Substitutions in a minibinder against phage tail protein E

The target was phage tail protein E from Arsenophonus, or possibly one domain of it. The site was a largely helical surface on which aromatic and aliphatic side chains lay alongside asparagines and acidic residues.

Target sequence: MKKTSNILTINLEEPISRGETPISQVTLRKPQVGDLRGVQLSPLMQMDIDAMIKVLPRIMTSSLNEQEMRQMSPGDFFNLANELGLFLLPKSVTADFPTP

Starting binder, 93 residues: DSEEEAKAKLAFLFDTFLSFLKYMKDGKLIDKDDVKEVARAFRRKVRRSNLDIEWVLRLFITDDDVVKLFVELIEGDDDDVIFELIDFIEESQ

Here is the predicted structure of the unmutated complex.
């Protein structure tokens, strides 16, 4: 199986309202240096929630506005934060079982 | 995904959840229904892994009572357990 995607698609358990068609899926791309502007790298690598709140909207290809981001359920936000953290891990870490 | 990759993702899932517990303990997410939604999302992701969770718990936690609370949260149906976890997951001084 090839790891071919710099894109991650995540289904929302609680769809977000947008006119007639709710948003039930968001897409994340792998962050670049510019996406981290104004965010301290050390807190982000430690899964600091305040840092993640700043980065997530910048890497969503679905282009949610602030009001739409505020509709996101806490459970869906947890899932997105977890997936962002997986994007930040080096591939060598995910290829082998990490030791404590 | 290999078994090794699945185990690494599960360990990272627990790390994410511990970060959220700290966030909730610091009072930044205080609505009880919102806290339960996080707990349910965590439980759902752990259950989908189909892996034995105790080895992962022991990577982070030495207290047997805290391990039991995590097992109750994940394997049981009582969402209120997360509030006991928040109370027990406090910074040692």
């Amino acid at each position: 199986m090839k790891k071919t995607s710099n894109i991650l698609t995540i289904n929302l358990e609680e769809p977000i309202s947008r006119g007639e068609t709710p948003i039930s899926q968001v897409t994340l791309r792998k962050p670049q240096v510019g996406d981290l502007r104004g965010v301290q790298l050390s807190p982000l690598m430690q899964m600091d929630i305040d840092a993640m709140i700043k980065v997530l909207p910048r890497i969503m290809t679905s282009s949610l506005n602030e009001q739409e981001m505020r509709q996101m359920s806490p459970g869906d936000f947890f899932n997105l934060a977890n997936e962002l953290g997986l994007f930040l891990l080096p591939k060598s870490v995910t290829a082998d079982f990490p030791t404590p | 995904d290999s078994e090794e990759e699945a185990k690494a993702k599960l360990a990272f899932l627990f790390d994410t959840f511990l970060s959220f517990l700290k966030y909730m303990k610091d009072g930044k997410l205080i609505d009880k229904d919102d806290v339960k939604e996080v707990a349910r999302a965590f439980r759902r992701k752990v259950r989908r892994s189909n892996l034995d969770i105790e080895w992962v718990l022991r990577l982070f936690i030495t207290d047997d009572d805290v391990v039991k609370l995590f097992v109750e949260l994940i394997e049981g149906d009582d969402d209120d357990v997360i509030f006991e976890l928040i109370d027990f997951i406090e910074e040692s001084q």

All structures and outcomes here were computed from models of the interface, and none was measured. Each trial altered the parent sequence, meaning the best binder up to that point.

In trial 1, with Leu13→Lys/Leu59→Lys, the binder was predicted to bind far less avidly. Leu13, on helix 1, had rested against target Phe78, whereas Leu59, on helix 3, had no consistent target contact. The variant could not be placed reliably. Burying a charge may have disturbed the interface, the binder's fold, or both.

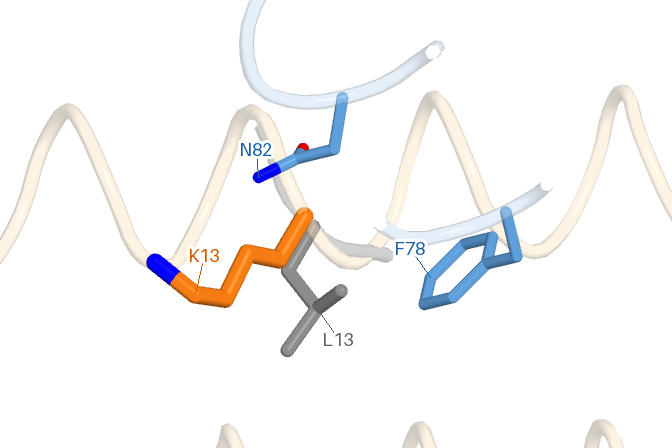
Leu13→Lys, with the old side chain in gray, the new one in orange, and target Phe78 and Asn82 in blue. The close-ups each come from a single predicted structure, whose polar contacts are dashed; the text follows the consensus of the predictions, so the two can differ.

The binder bearing Phe20→Leu was expected to engage the target less tightly than the parent sequence. On helix 1, the ring had reached target Ile49, Phe77, Phe78 and Ala81. Leucine lost Ala81, and several helix 2 contacts lapsed, suggesting that the smaller side chain seated the binder less well.

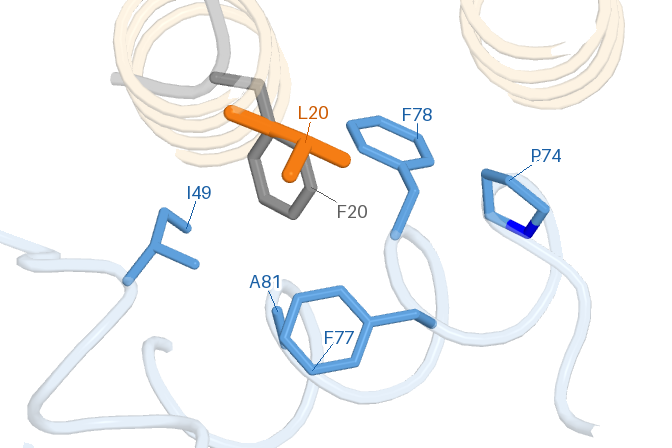
Phe20→Leu with target Ile49, Phe77, Phe78 and Ala81.

In the Tyr23→Asn variant, predicted binding was stronger, and the substitution was kept. The tyrosine, late in helix 1, had leaned on target Ile49. Asparagine hydrogen-bonded to the backbone of target Gln46 and Met47. A short amide suits exposed main chain, and this probably outweighed the packing that binder Phe20 gave up.

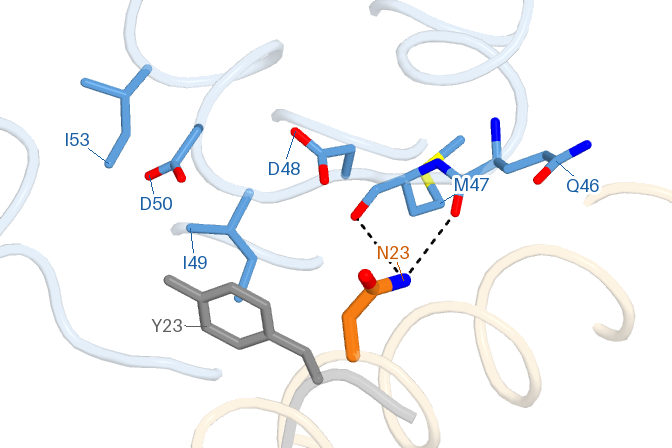
Tyr23→Asn with target Gln46, Met47 and Ile49.

With Met24→Ile, the modelled binder held the target about as avidly as before. Neither side chain at this helix 1 position made lasting contact. A salt bridge appeared between binder Lys28 and target Asp48 without evident benefit, and Met24 stayed.

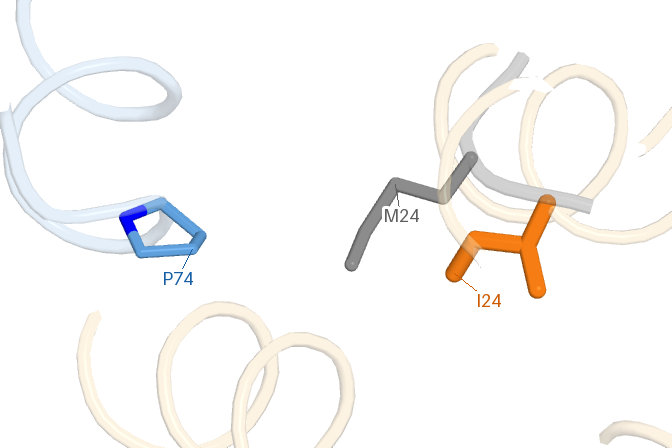
Met24→Ile with target Pro74.

The binder bearing Thr16→Asn/Gly27→Glu was predicted to engage more tightly, and became the parent sequence. In mid helix 1, Asn16 preserved threonine's contact with target Met47 and its hydrogen bond to target Asn82, but no longer touched the target's Phe78. Binder Phe20 also settled against that methionine. Glu27 lay near target Asp50, an ordinarily repulsive pairing. These contacts did not clearly explain the gain, and neither substitution was tested alone.

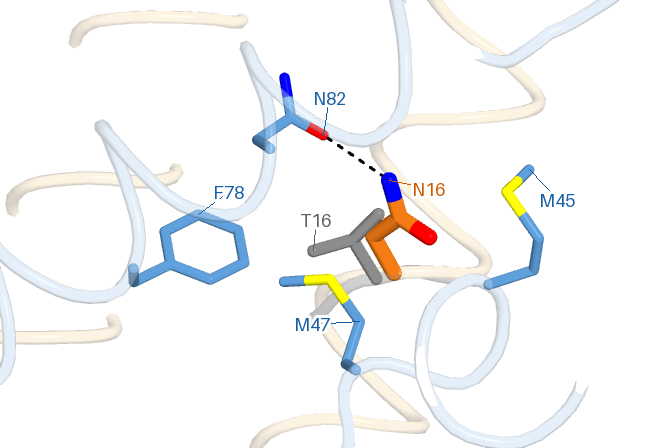
Thr16→Asn with target Met47, Phe78 and Asn82.

In trial 6, the Lys9→Val variant had far weaker computed binding. Lys9, on helix 1, had lain against target Leu86, which valine only grazed. Lysine's long methylene chain can act as a hydrophobic arm, and valine probably lacked the reach, besides being a poorer helix former.

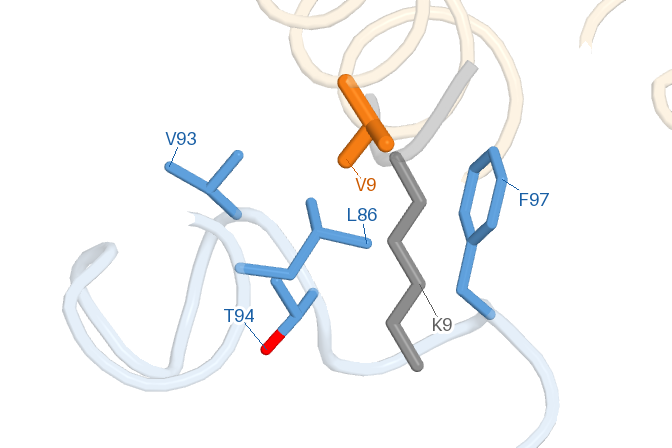
Lys9→Val with target Leu86, Val93, Thr94 and Phe97.

With Phe17→Ser/Ala41→Pro, the binder was expected to bind far less avidly. Phe17 had contacted target Phe78, and Ala41 target Gly75, but no convincing complex emerged for the variant. Either removing an aromatic contact or putting proline within helix 2 could have been responsible.

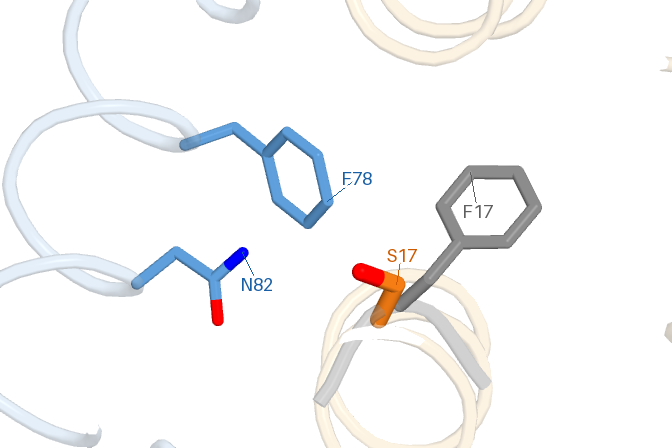
Phe17→Ser with target Phe78 and Asn82.

The binder bearing Ala41→Leu engaged the target far less tightly in the prediction. Leucine extended beyond target Gly75 to Phe78 and Asn79, but binder Arg44 and Lys45 lost their packing against target Glu13 and Asn82, respectively. Alanine opposite glycine lets helices approach closely, and the added bulk may have wedged them apart.

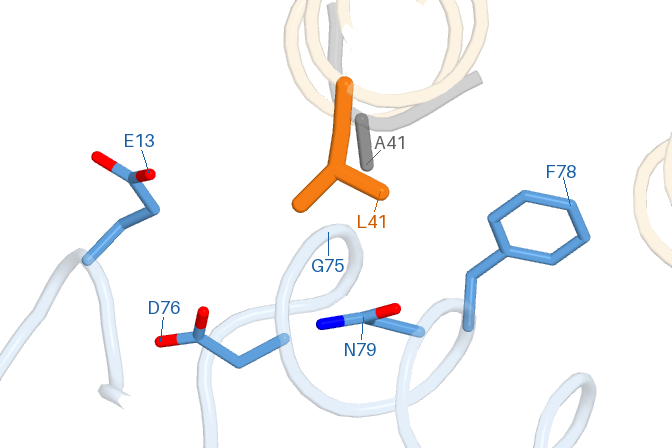
Ala41→Leu with target Glu13, Gly75, Phe78 and Asn79.

In the Asp34→Glu/Glu37→Ala variant, modelled binding was about as strong as in the parent sequence, which was retained. On helix 2, either acid at position 34 touched target Pro74. Glu37 had merely brushed target Ser73, Pro74 and Gly75, so trimming it presumably sacrificed little.

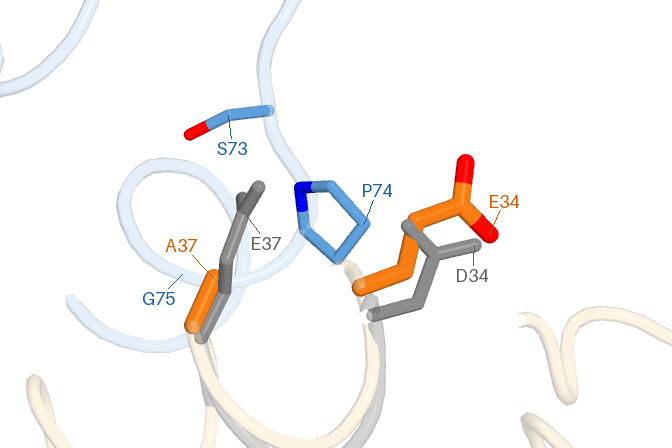
Asp34→Glu/Glu37→Ala with target Ser73, Pro74 and Gly75.

In trial 10, with Phe20→Tyr/Phe42→Met, the binder was predicted to bind less avidly. Tyr20 kept the same hydrophobic partners, and position 42 remained marginal to target Phe78, while binder Lys45 lost its packing against target Asn82. A hydroxyl in nonpolar surroundings may have been costly, though the methionine could also have contributed.

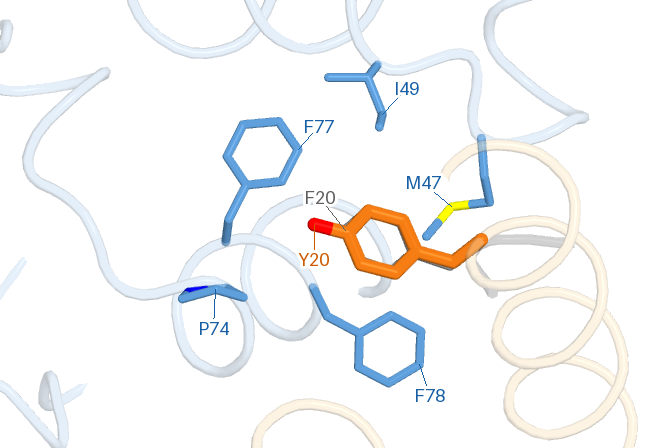
Phe20→Tyr with target Met47, Ile49, Phe77 and Phe78.

The binder bearing Ala8→Ser/Asn16→Lys was computed to engage far less tightly. Lys16 hydrogen-bonded to the backbone of target Met45 instead of to target Asn82, and Ser8 scarcely met target Thr94 and Phe97, where alanine had fitted closely. Binder Lys45 also lost its hydrogen bond to target Asn79. Disruption around the two target asparagines was one plausible cause.

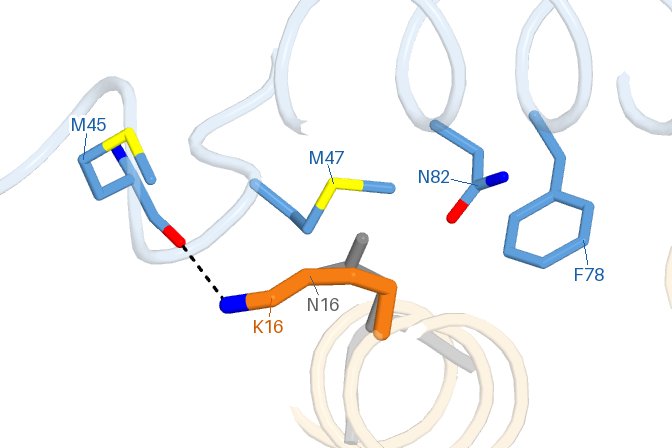
Asn16→Lys with target Met45, Met47 and Asn82.

In the Ser2→Asp/Leu13→Thr variant, predicted binding was stronger, and both substitutions were carried forward. Where leucine had touched target Phe78, Thr13 nestled against target Asn82 and hydrogen-bonded to it, joining binder Asn16 around that amide. Position 2 had no persistent contact before or after, so threonine seemed the likelier contributor, although it was not isolated.

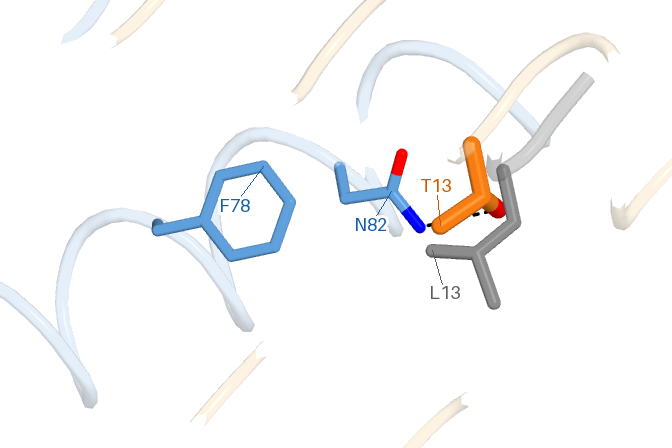
Leu13→Thr with target Phe78 and Asn82.

With Ala8→Leu/Lys9→His/Asn16→Ser, the binder was expected to bind much as before, and the parent sequence stood. Position 8 traded target Thr94 and Phe97 for Leu89 and Val93. His9 still reached target Leu86, and Ser16 maintained both the contact with target Met47 and the hydrogen bond to target Asn82. The main interactions apparently survived.

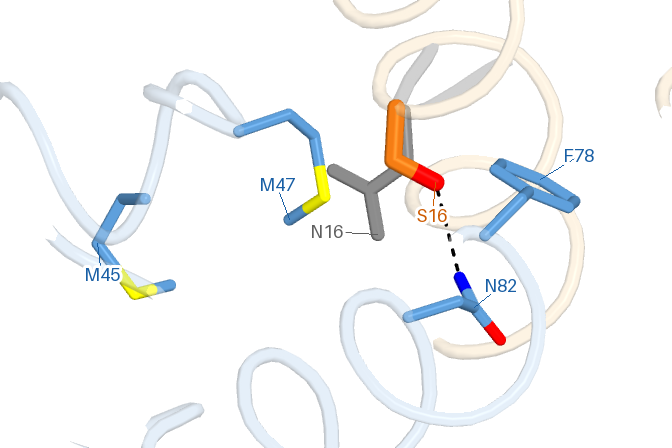
Asn16→Ser with target Met47 and Asn82.

In trial 14, the binder bearing Phe12→Leu/Glu37→His/Leu59→Phe was predicted to engage less tightly. From helix 1, Phe12 had spanned target Met45, Gly85, Leu86 and Leu89, whereas leucine reached only the leucines. Positions 37 and 59 had faint contacts at most, which pointed to the lost ring without excluding effects on the fold.

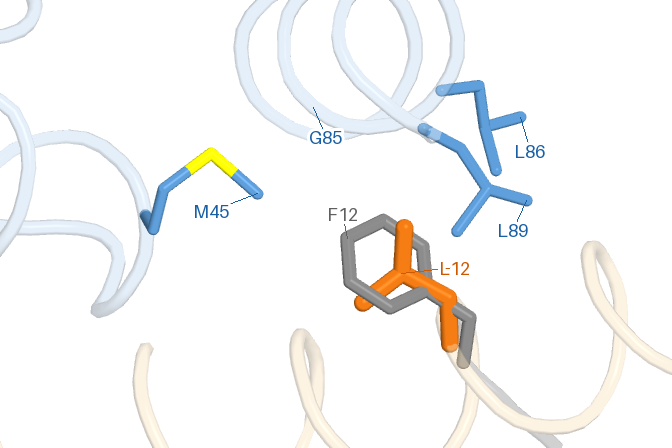
Phe12→Leu with target Met45, Gly85, Leu86 and Leu89.

In the Phe20→Leu variant of this newer parent sequence, computed binding was about unchanged, and phenylalanine stayed. Leucine matched the ring's contacts with target Met47, Ile49, Phe77 and Phe78. Unlike in trial 2, there was no contact with target Ala81 to lose, which may explain the different result.

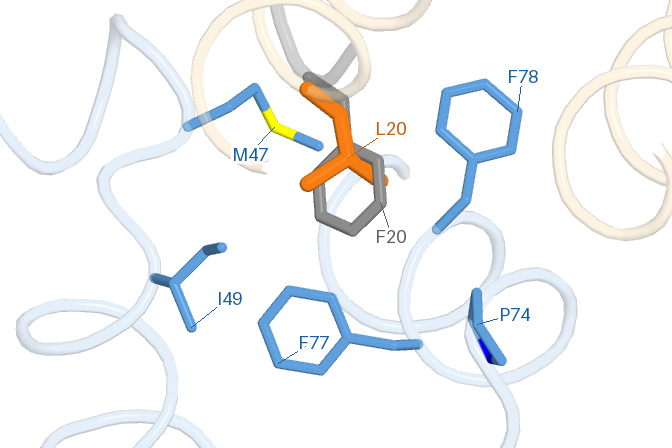
Phe20→Leu with target Met47, Ile49, Phe77 and Phe78.

With Thr13→Ser/Asp34→Tyr/Phe42→Trp, the modelled binder bound less avidly. Ser13 kept the hydrogen bond to target Asn82 but not the packing, and binder Phe12 slipped away from target Met45 and Gly85. The larger residues at 34 and 42 found no new partners. Threonine's methyl group may have mattered, but the effects could not be separated.

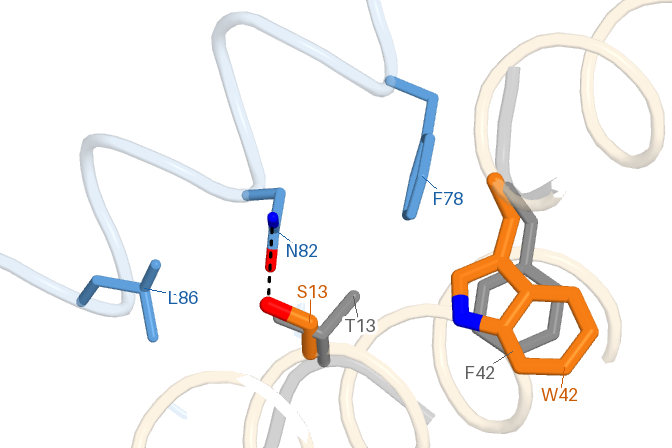
Thr13→Ser/Phe42→Trp with target Phe78, Asn82 and Leu86.

The binder bearing Asp34→Asn/Glu37→Ser/Gly76→Ser was predicted to engage more tightly, and all three substitutions were kept. Where glutamate had only skimmed the surface, Ser37 sat against target Pro74 and hydrogen-bonded to the backbone of target Gly75, a bond that an alanine side chain could not offer. Asn34 remained on that proline, and Ser76, in a binder loop, had no regular target contact. The new bond may have helped, as may removing negative charge near an acidic surface.

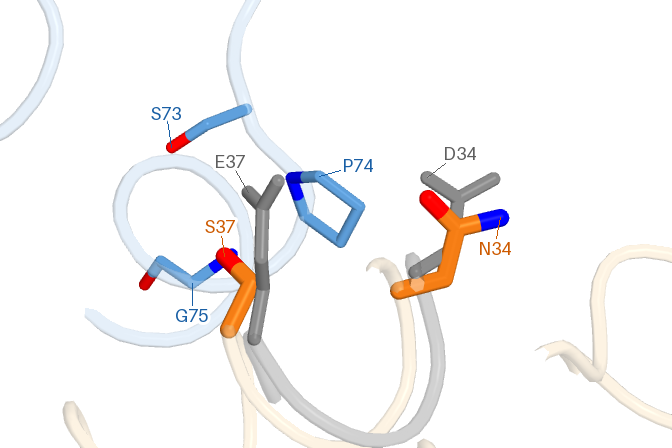
Asp34→Asn/Glu37→Ser with target Ser73, Pro74 and Gly75.

That design was the best overall, with a confidently modelled interface and far stronger predicted binding than the starting binder. It carried Ser2→Asp/Leu13→Thr/Thr16→Asn/Tyr23→Asn/Gly27→Glu/Asp34→Asn/Glu37→Ser/Gly76→Ser.

Final sequence: DDEEEAKAKLAFTFDNFLSFLKNMKDEKLIDKDNVKSVARAFRRKVRRSNLDIEWVLRLFITDDDVVKLFVELIESDDDDVIFELIDFIEESQ

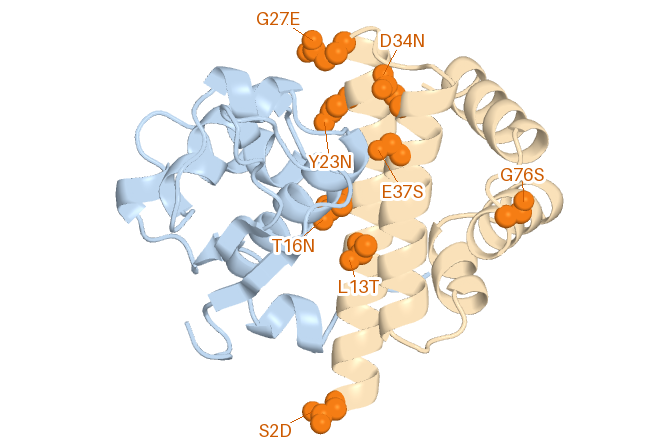
The final complex, with the target pale blue, the binder pale orange, and side chains that differ from the start as orange spheres.

The predictions favored a binder whose first two helices covered the target's hydrophobic patches and offered short polar side chains to its amides and backbone. The packing came from Phe12 and a far-reaching residue at 9 over target Leu86, Phe17 and Val38 against target Phe78, and Phe20 beside target Met47 and Phe77, where leucine sufficed only in the later background. The favored polar pairings were Thr13 and Asn16 with target Asn82, Asn23 with the backbone of target Gln46 and Met47, and Ser37 with that of target Gly75. On helix 2, a small Ala41 accompanied salt bridges from Arg44 to target Glu13 and from Lys45 to target Glu83.

The predictions disfavored valine at binder position 9 and bulk at 41. On the weaker evidence of combined substitutions, they also argued against lysine at 13, 16 or 59, losing the rings at 12 or 17, tyrosine at 20, and proline within helix 2.